User: The target is Ribonuclease VapC: MSRVFIDTNVPMYAAGKSHHLKEPCQRIILAIAKGELNAVTDTEVFQEILYRYLHLGERKKGFQVFDHFYRLMAGNVLAVEEEDIWKARQLAEQNARLSLRDLFHLAVMFRHNITKIVTADKDFDSVPEIQRIDPLTFS

The starting nanobody, numbered sequentially along its chain, is: DVQLVESGGGVVQPGGSLRLSCVASGYTISVYNTGWYRQAPGKEREKVAHIFRRGSTLYADSAKGRFTISRDESKNTVYLQMNSLRPEDTAAYYCRANNAERDLQYWGQGTLVTVSS

Predicted structure:
């Protein structure tokens, strides 16, 4: 079963307020917990979770989301390496739609030959080497 | 060939203790993360404890204060010490070794733990 990269918006929607993506993302989290999905993520996802919640003054929520996802994904969290930073810089010249954080995820994915990502961010559809799996259509 | 073999399961009364062992062959346990998982009949599998390749540990809320994961590198073995056992701890227990940077993972066949009077 090929590996699938899990983007930050998945755990955030699963833990968030009522939203049409909440239940789909909760099903993805459950599939990971059951071993039904060969899921990986990267260290930058965890930095983003902390940044977003702590910056908004939601410390308790941020730690809860971080701890739950970290325990779930422990052992399956890929490092961002020095060479990924250079690759992301090159990708930024070629892709104006993705955020810089998304370009780091993409660089990590390329280095590990991971071509699938679960994300609500439709901007990944602009990358022909990558198959975006929309949480709404996740089976 | 890489192989993980669990042992130490059995029948124990509530409040009792068991130590599970996960003996690895074909690799050195310090190169991999190791987790203990359990699955009760009709329930989803859950990770209860995790030890990173460098030795730090994590526990599920259901296991904190009662279970301890550890390892003995000289025996290439990871342990799960389970104390103050409860009927809801009844499950098949599995060890899993993985190294995501190398895209490698291995599962044991499991050992059964039954907590009943």
């Amino acid at each position: 079963m090929s590996r699938v990269f899990i983007d930050t918006n998945v755990p955030m929607y699963a833990a968030g307020k009522s939203h049409h993506l909440k239940e789909p993302c909760q099903r993805i989290i459950l599939a990971i917990a059951k071993g039904e999905l060969n899921a990986v993520t990267d260290t930058e996802v965890f930095q983003e979770i902390l940044y977003r919640y702590l910056h908004l003054g939601e410390r308790k929520k941020g730690f809860q989301v971080f701890d739950h996802f970290y325990r779930l994904m422990a052992g399956n969290v890929l490092a961002v390496e020095e060479e990924d930073i250079w690759k992301a810089r090159q990708l930024a010249e070629q892709n104006a739609r993705l955020s810089l954080r998304d370009l780091f995820h993409l660089a990590v994915m390329f280095r590990h030959n991971i071509t699938k990502i679960v994300t609500a961010d439709k901007d990944f559809d602009s990358v022909p080497e990558i198959q975006r799996i929309d949480p709404l259509t996740f089976s | 060939d890489v192989q993980l073999v669990e042992s130490g399961g059995g029948v124990v009364q509530p409040g009792g203790s068991l130590r599970l062992s996960c003996v690895a062959s074909g690799y050195t346990i310090s190169v991999y993360n190791t987790g203990w998982y359990r699955q009760a009949p009709g329930k989803e599998r859950e990770k209860v404890a995790h030890i990173f390749r460098r030795g730090s540990t994590l526990y599920a809320d259901s296991a904190k204060g009662r279970f301890t994961i550890s390892r003995d590198e000289s025996k290439n073995t990871v342990y799960l010490q389970m104390n103050s056992l409860r009927p809801e701890d009844t499950a098949a227990y599995y060890c899993r070794a993985n190294n995501a940077e190398r895209d490698l993972q291995y599962w044991g066949q499991g050992t059964l733990v039954t907590v009943s009077s």

Reply: Every structure and binding outcome here is a computational prediction, not a measurement.

User: The first step makes N33A in the binder's CDR1 and F52K in CDR2. The starting design has no reliable pose, so neither old residue has known contacts. How would you characterise the impact on the bound state?

Reply: It is predicted to be destabilised. Shortening Asn33 and trading the Phe52 ring for a positive charge yields no reliable pose either, so the starting design remains the running best.

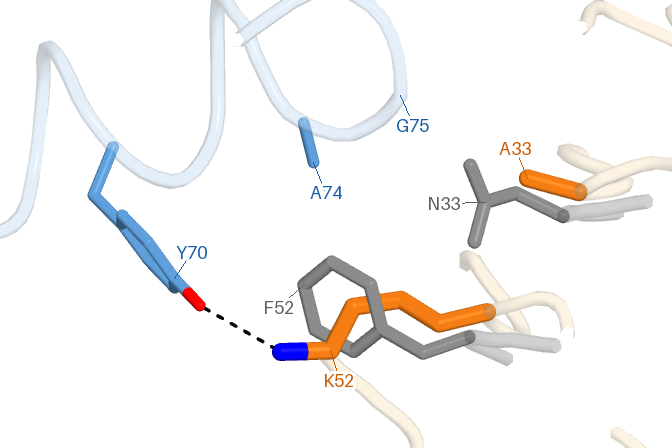
N33A and F52K near target Tyr70, Ala74 and Gly75, with old side chains gray, new ones orange and target residues blue. Throughout, dashed lines are the polar contacts of just the one model drawn; a bond that most other predictions lack is treated as absent in the text.

User: After R96N, A100S, E101D and D103N, all in the still unplaced CDR3, does the binder bind more or less avidly?

Reply: Less avidly, the predictions suggest. The loop loses two charges and its placement stays uncertain, so contacts offer no explanation. The mutations are dropped.

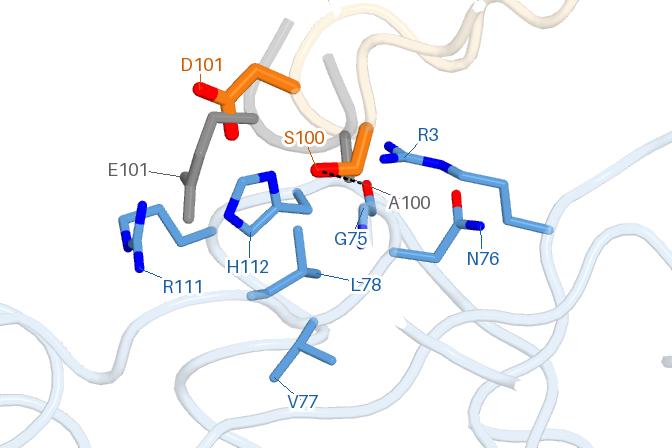
A100S and E101D with target residues including Arg3, Asn76, Arg111 and His112.

User: True or false: with N33E in CDR1 and N98W, A100G and D103Q in CDR3, none at a known contact, the binder no longer binds as well as the running best.

Reply: True, it is predicted to bind less well. No clear pose emerges, and the effects of the changed charges, bulky tryptophan and flexible glycine cannot be separated.

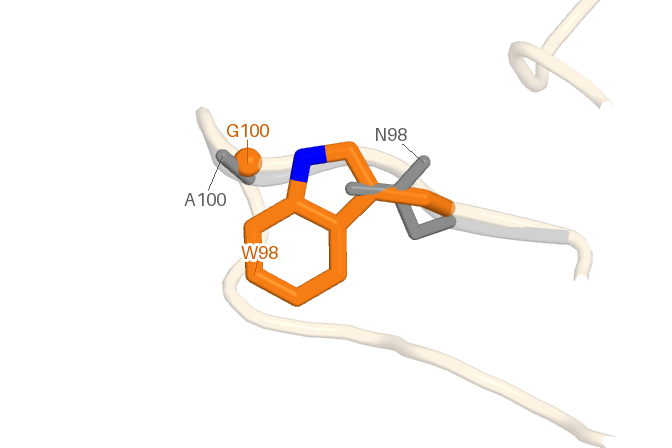
A100G and N98W, with the old binder laid onto the new pose and no target residue close enough to draw.

User: If D103Q alone went in, with Asp103's partners still unknown, would the complex be more or less stable?

Reply: Less stable, as modelled. The pose remains unresolved, but this single mutation suggests that a short, acidic side chain suits the position better than a longer, neutral amide.

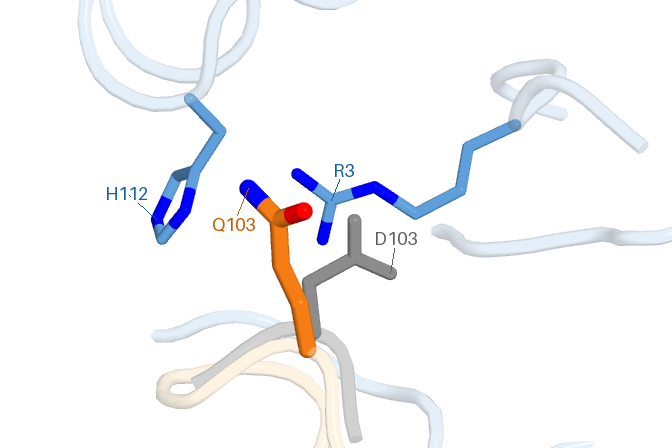
D103Q with target Arg3 and His112.

User: Would F52Y, L58E and Y59W in CDR2, plus D103N, leave the binder binding any differently? Again, there are no established contacts to lose.

Reply: Yes, more weakly, by prediction. Two aromatic side chains grow, one acid is added and another removed, but no dependable pose shows which matters.

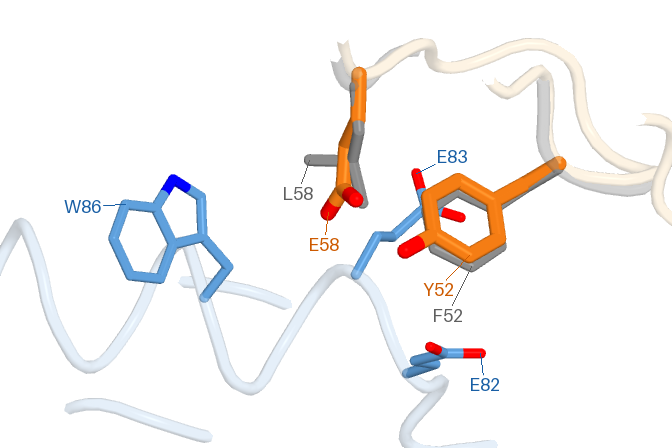
F52Y and L58E near target Glu82, Glu83 and Trp86, with the old binder laid onto the new pose.

User: Would N33T and D103N, modest mutations at two of those unplaced positions, make the binder better?

Reply: Probably not; it looks worse in the predictions and still lacks a settled pose. Asparagine keeps aspartate's size without its charge, so the charge may matter, though N33T confounds the comparison.

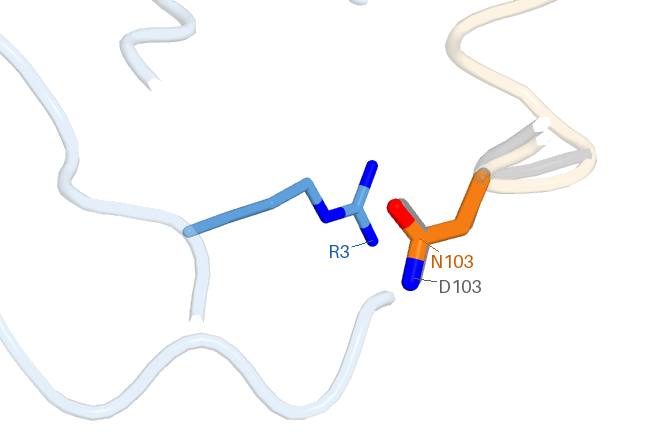
D103N beside target Arg3.

User: F52T and L58F move an aromatic ring between two CDR2 positions with no assigned partners. What is the impact on the bound state?

Reply: The computed bound state is destabilised. The binder still has no convincing placement, leaving the cause open.

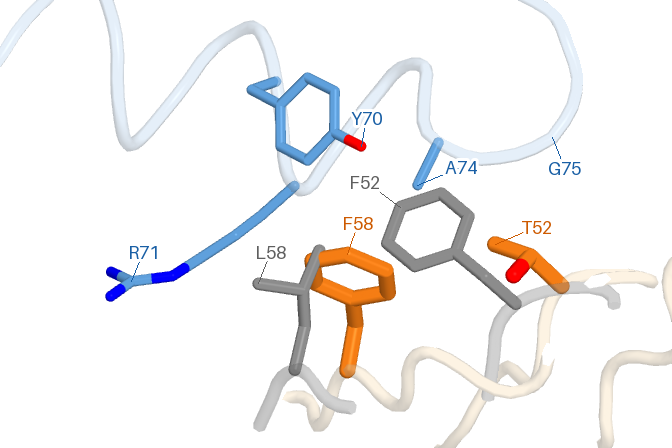
F52T and L58F with target Tyr70, Arg71, Ala74 and Gly75.

User: N33S and L58T put small hydroxyl side chains in CDR1 and CDR2, where contacts remain undefined. Is binding more or less avid?

Reply: Less avid, it seems from the predictions, with no trustworthy pose to explain why. The starting design is still the running best.

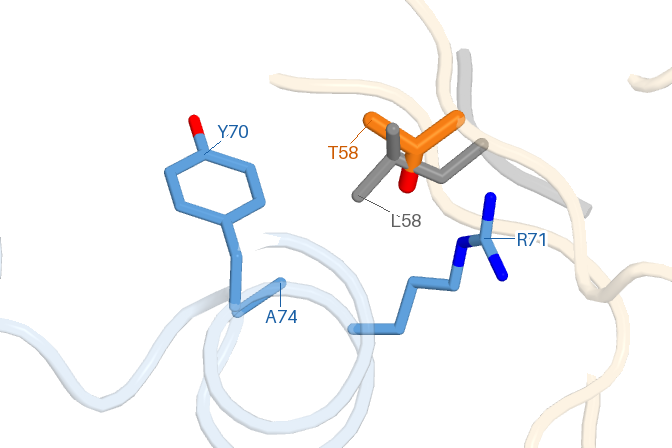
L58T with target Tyr70, Arg71 and Ala74.

User: N98I replaces a CDR3 asparagine with no known partner. True or false: the binder no longer binds as well as the running best.

Reply: False; it is predicted to bind better now, and N98I is carried forward. A credible pose appears, with Ile98 resting against target Gly75. Glycine leaves its backbone accessible, and a compact hydrophobic side chain may cover it without the cost of stripping water from an amide.

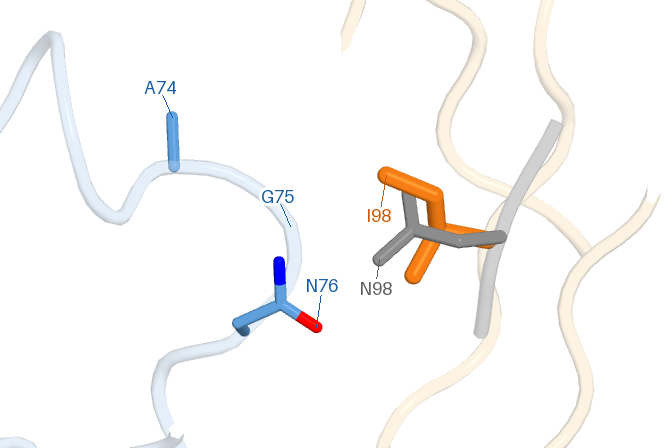
N98I with target Ala74, Gly75 and Asn76.

User: In that pose, His50 in CDR2 sits against target Ala74. With H50Y, would the complex be more or less stable?

Reply: Far less stable, by prediction, so His50 stays. The pose becomes uncertain again, perhaps because the longer tyrosine cannot fit where histidine meets the target.

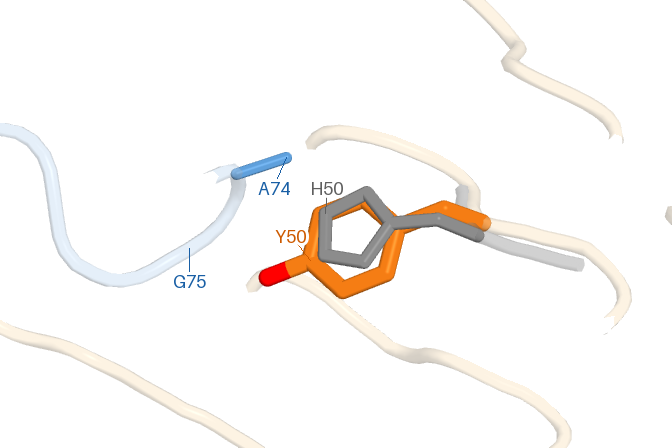
H50Y with target Ala74 and Gly75.

User: This step combines F52Y, Y59V, D103S and Q105P. In CDR2, Phe52 lies against target Tyr70 and Ala74, and Tyr59 grazes target Arg71. In CDR3, Asp103 forms a salt bridge with target Arg3, and Gln105 brushes target Asn38. Would binding differ?

Reply: Yes, it is predicted to be much weaker, and the pose is lost. Removing the salt bridge is a plausible cause, although proline's backbone constraint or either CDR2 mutation could contribute.

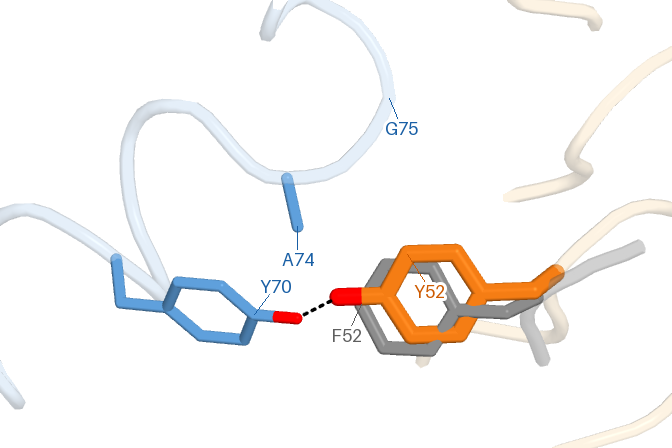
F52Y with target Tyr70, Ala74 and Gly75.

User: Binder Asn33 rests on target Gly75, while binder Arg96 only skims target Asn76. Would N33H and R96F make the binder better?

Reply: Probably, yes; predicted binding improves, and both join the running best. His33 keeps the Gly75 contact, while Phe96 has no consistent partner. Framework Arg45 gains a hydrogen bond to the backbone of target Ala33, and binder Phe52 leaves target Ala74. The binder may be seating differently, but this step cannot credit either mutation alone.

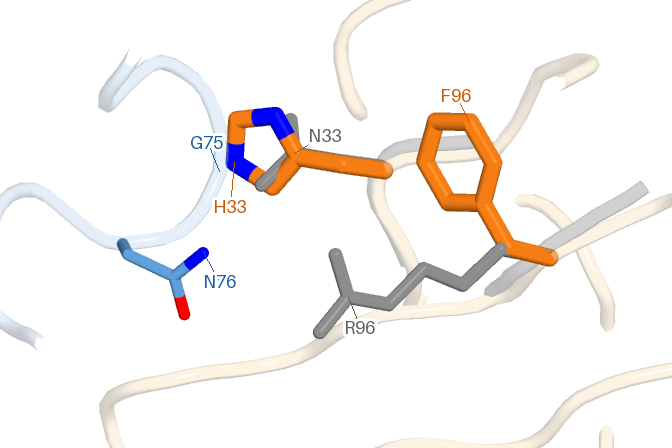
N33H and R96F with target Gly75 and Asn76.

User: Y32V and T34S shrink two CDR1 residues that make no lasting target contact. How would you characterise their impact on the bound state?

Reply: It is destabilised in the predictions, so neither is kept. The new residues also lack steady contacts. Binder Phe52 regains target Ala74, and binder Ala100 gains a backbone-to-backbone hydrogen bond with target Gly75, so the contacts do not explain the decline.

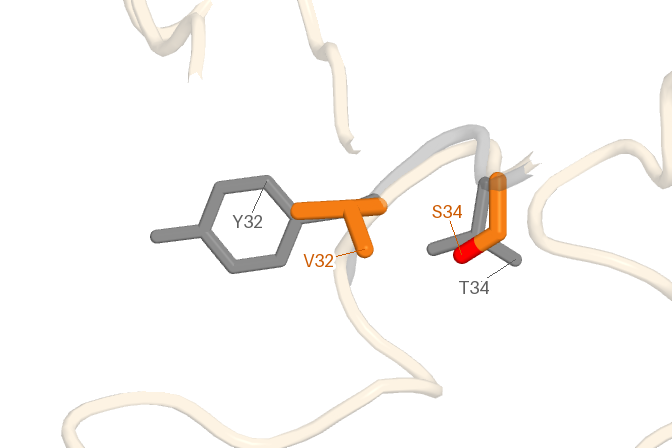
Y32V and T34S, with no target residue near enough to draw.

User: Next come I29V, V31S and T34S in CDR1, with F52S in CDR2. Of the old residues, only Phe52 steadily touches the target, at Tyr70. Does the binder bind more or less avidly?

Reply: More avidly, the modelling suggests, and all four are carried forward. None of the new residues holds a target contact. Smaller side chains might let the loops settle more comfortably, but the contacts reveal neither the cause nor the mutation responsible.

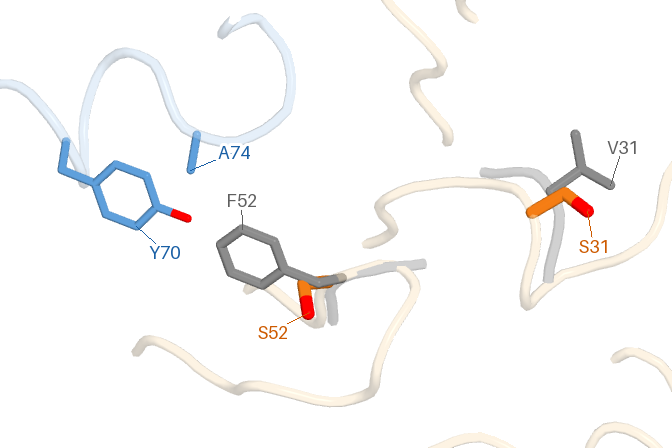
F52S and V31S with target Tyr70 and Ala74.

User: Binder Ile98 now only brushes target Gly75 and Asn76. True or false: with the reversion I98N, the binder no longer binds as well as the running best.

Reply: True, it is expected to bind less well, so Ile98 stays. Asn98 hydrogen-bonds to Asn76 and the Gly75 backbone, and binder Leu58 gains contact with target Arg71. However, framework Arg45 loses its hold on target Ala33 and Lys34, and framework Lys47 loses its hydrogen bond to the Arg71 backbone. The local bonds seem to come at the expense of the wider interface.

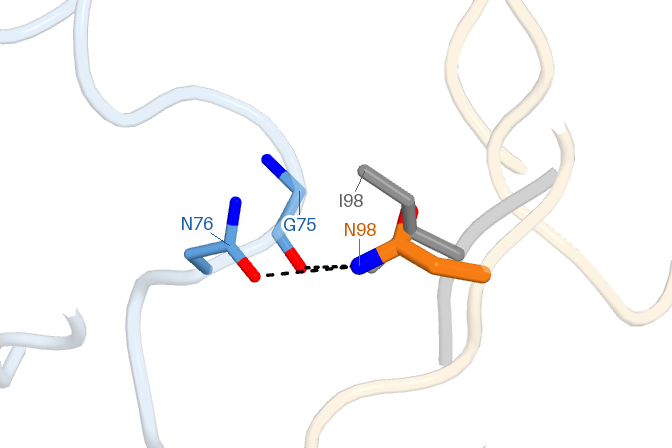
I98N with target Gly75 and Asn76.

User: Binder Leu58 leans on target Tyr70, and binder Asp103 pairs with target Arg3. If L58I and D103L went in, would the complex be more or less stable?

Reply: Much less stable, as computed, with no reliable pose. Leucine cannot form the salt bridge, which fits the setbacks in every variant replacing Asp103. Isoleucine's different branching at position 58 may also hurt.

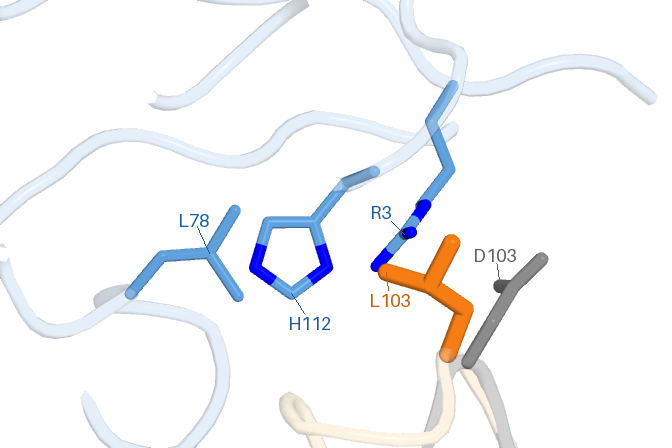
D103L with target Arg3, Leu78 and His112, the variant laid onto the earlier design's pose.

User: Consider L58Q, A100Y, E101Y and Q105L. Leu58 touches target Tyr70, and Gln105 hydrogen-bonds to target Asn38. Ala100 meets target Asn76 and bonds through its backbone to target Arg3. Glu101 contacts target Leu78, Ala79 and His112 and forms a salt bridge with target Arg111. Would binding be any different?

Reply: Yes, far weaker in the predictions, and no clear pose survives. Two bulky tyrosines may crowd CDR3 while its charge pairing and hydrogen bonds are stripped away, but no single mutation can be blamed.

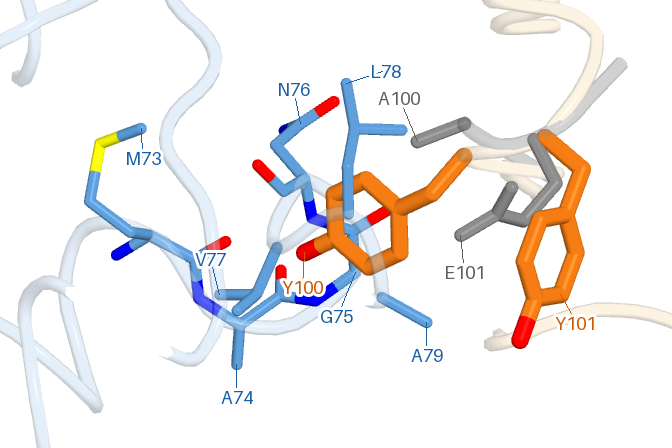
A100Y and E101Y with target residues Met73 through Ala79, the variant laid onto the earlier design's pose.

User: Binder Phe96 has no steady partner, and Ile98 lightly touches target Gly75 and Asn76. Would F96R and I98N together make the binder better?

Reply: Probably not; predicted binding looks far worse. Arg96 grazes Asn76 and Asn98 makes its two hydrogen bonds, but framework Arg45 again loses target Ala33 and Lys34. The decline exceeds that of I98N alone, suggesting that Phe96 helps indirectly, perhaps by supporting CDR3.

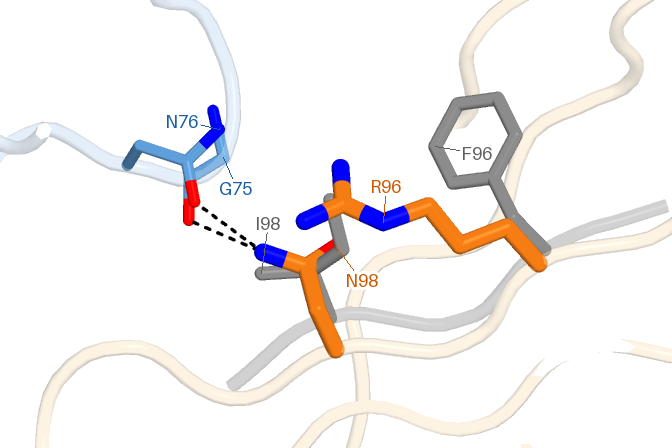
F96R and I98N with target Gly75 and Asn76.

User: Which design is best overall?

Reply: The one carrying I29V, V31S, N33H, T34S, F52S, R96F and N98I: DVQLVESGGGVVQPGGSLRLSCVASGYTVSSYHSGWYRQAPGKEREKVAHISRRGSTLYADSAKGRFTISRDESKNTVYLQMNSLRPEDTAAYYCFAINAERDLQYWGQGTLVTVSS

It is predicted to bind far better than the start, with moderate confidence in its interface.

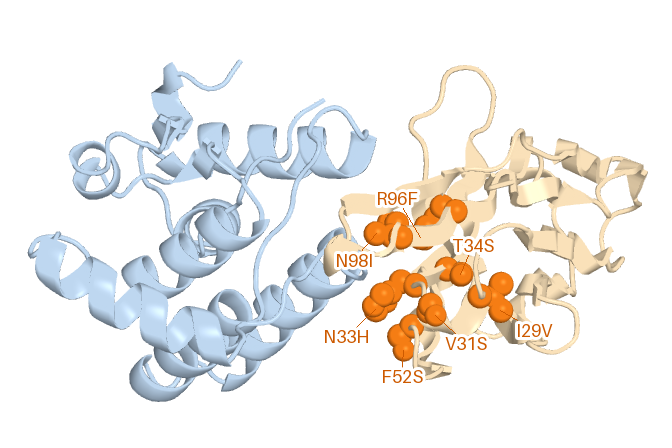
The final complex, target pale blue and binder pale orange, with side chains that differ from the start as orange spheres.

User: What does this target want from a binder?

Reply: The predictions favor an acidic CDR3 facing the target's arginines. Binder Asp103 pairs with Arg3. Binder Glu101 pairs with Arg111, lies against target Leu78 and hydrogen-bonds to target His112 and the Ala79 backbone. Small Ala100 and polar Gln105 extend the loop's contacts to target Asn76 and Asn38.

They also favor medium-sized side chains along the target's Tyr70 to Gly75 stretch: binder His33 on Gly75, His50 on Ala74 and Leu58 on Tyr70. The framework takes part too, with Glu44 forming a salt bridge to target Lys34, and Arg45 and Lys47 bonding to the target backbone at Ala33 and Arg71. Hydrophobic Phe96 and Ile98 are preferred despite little direct contact, and position 52 needs no ring.

The predictions argue against tyrosine at binder position 50, removing the acid at 103, and restoring Asn98 or Arg96. Bulky residues at 100 and 101 are suspect, though tested only alongside other mutations. Two like-charge pairings remain, binder Lys64 near target Arg71 and binder Glu101 near target Glu81, and their cost is unknown.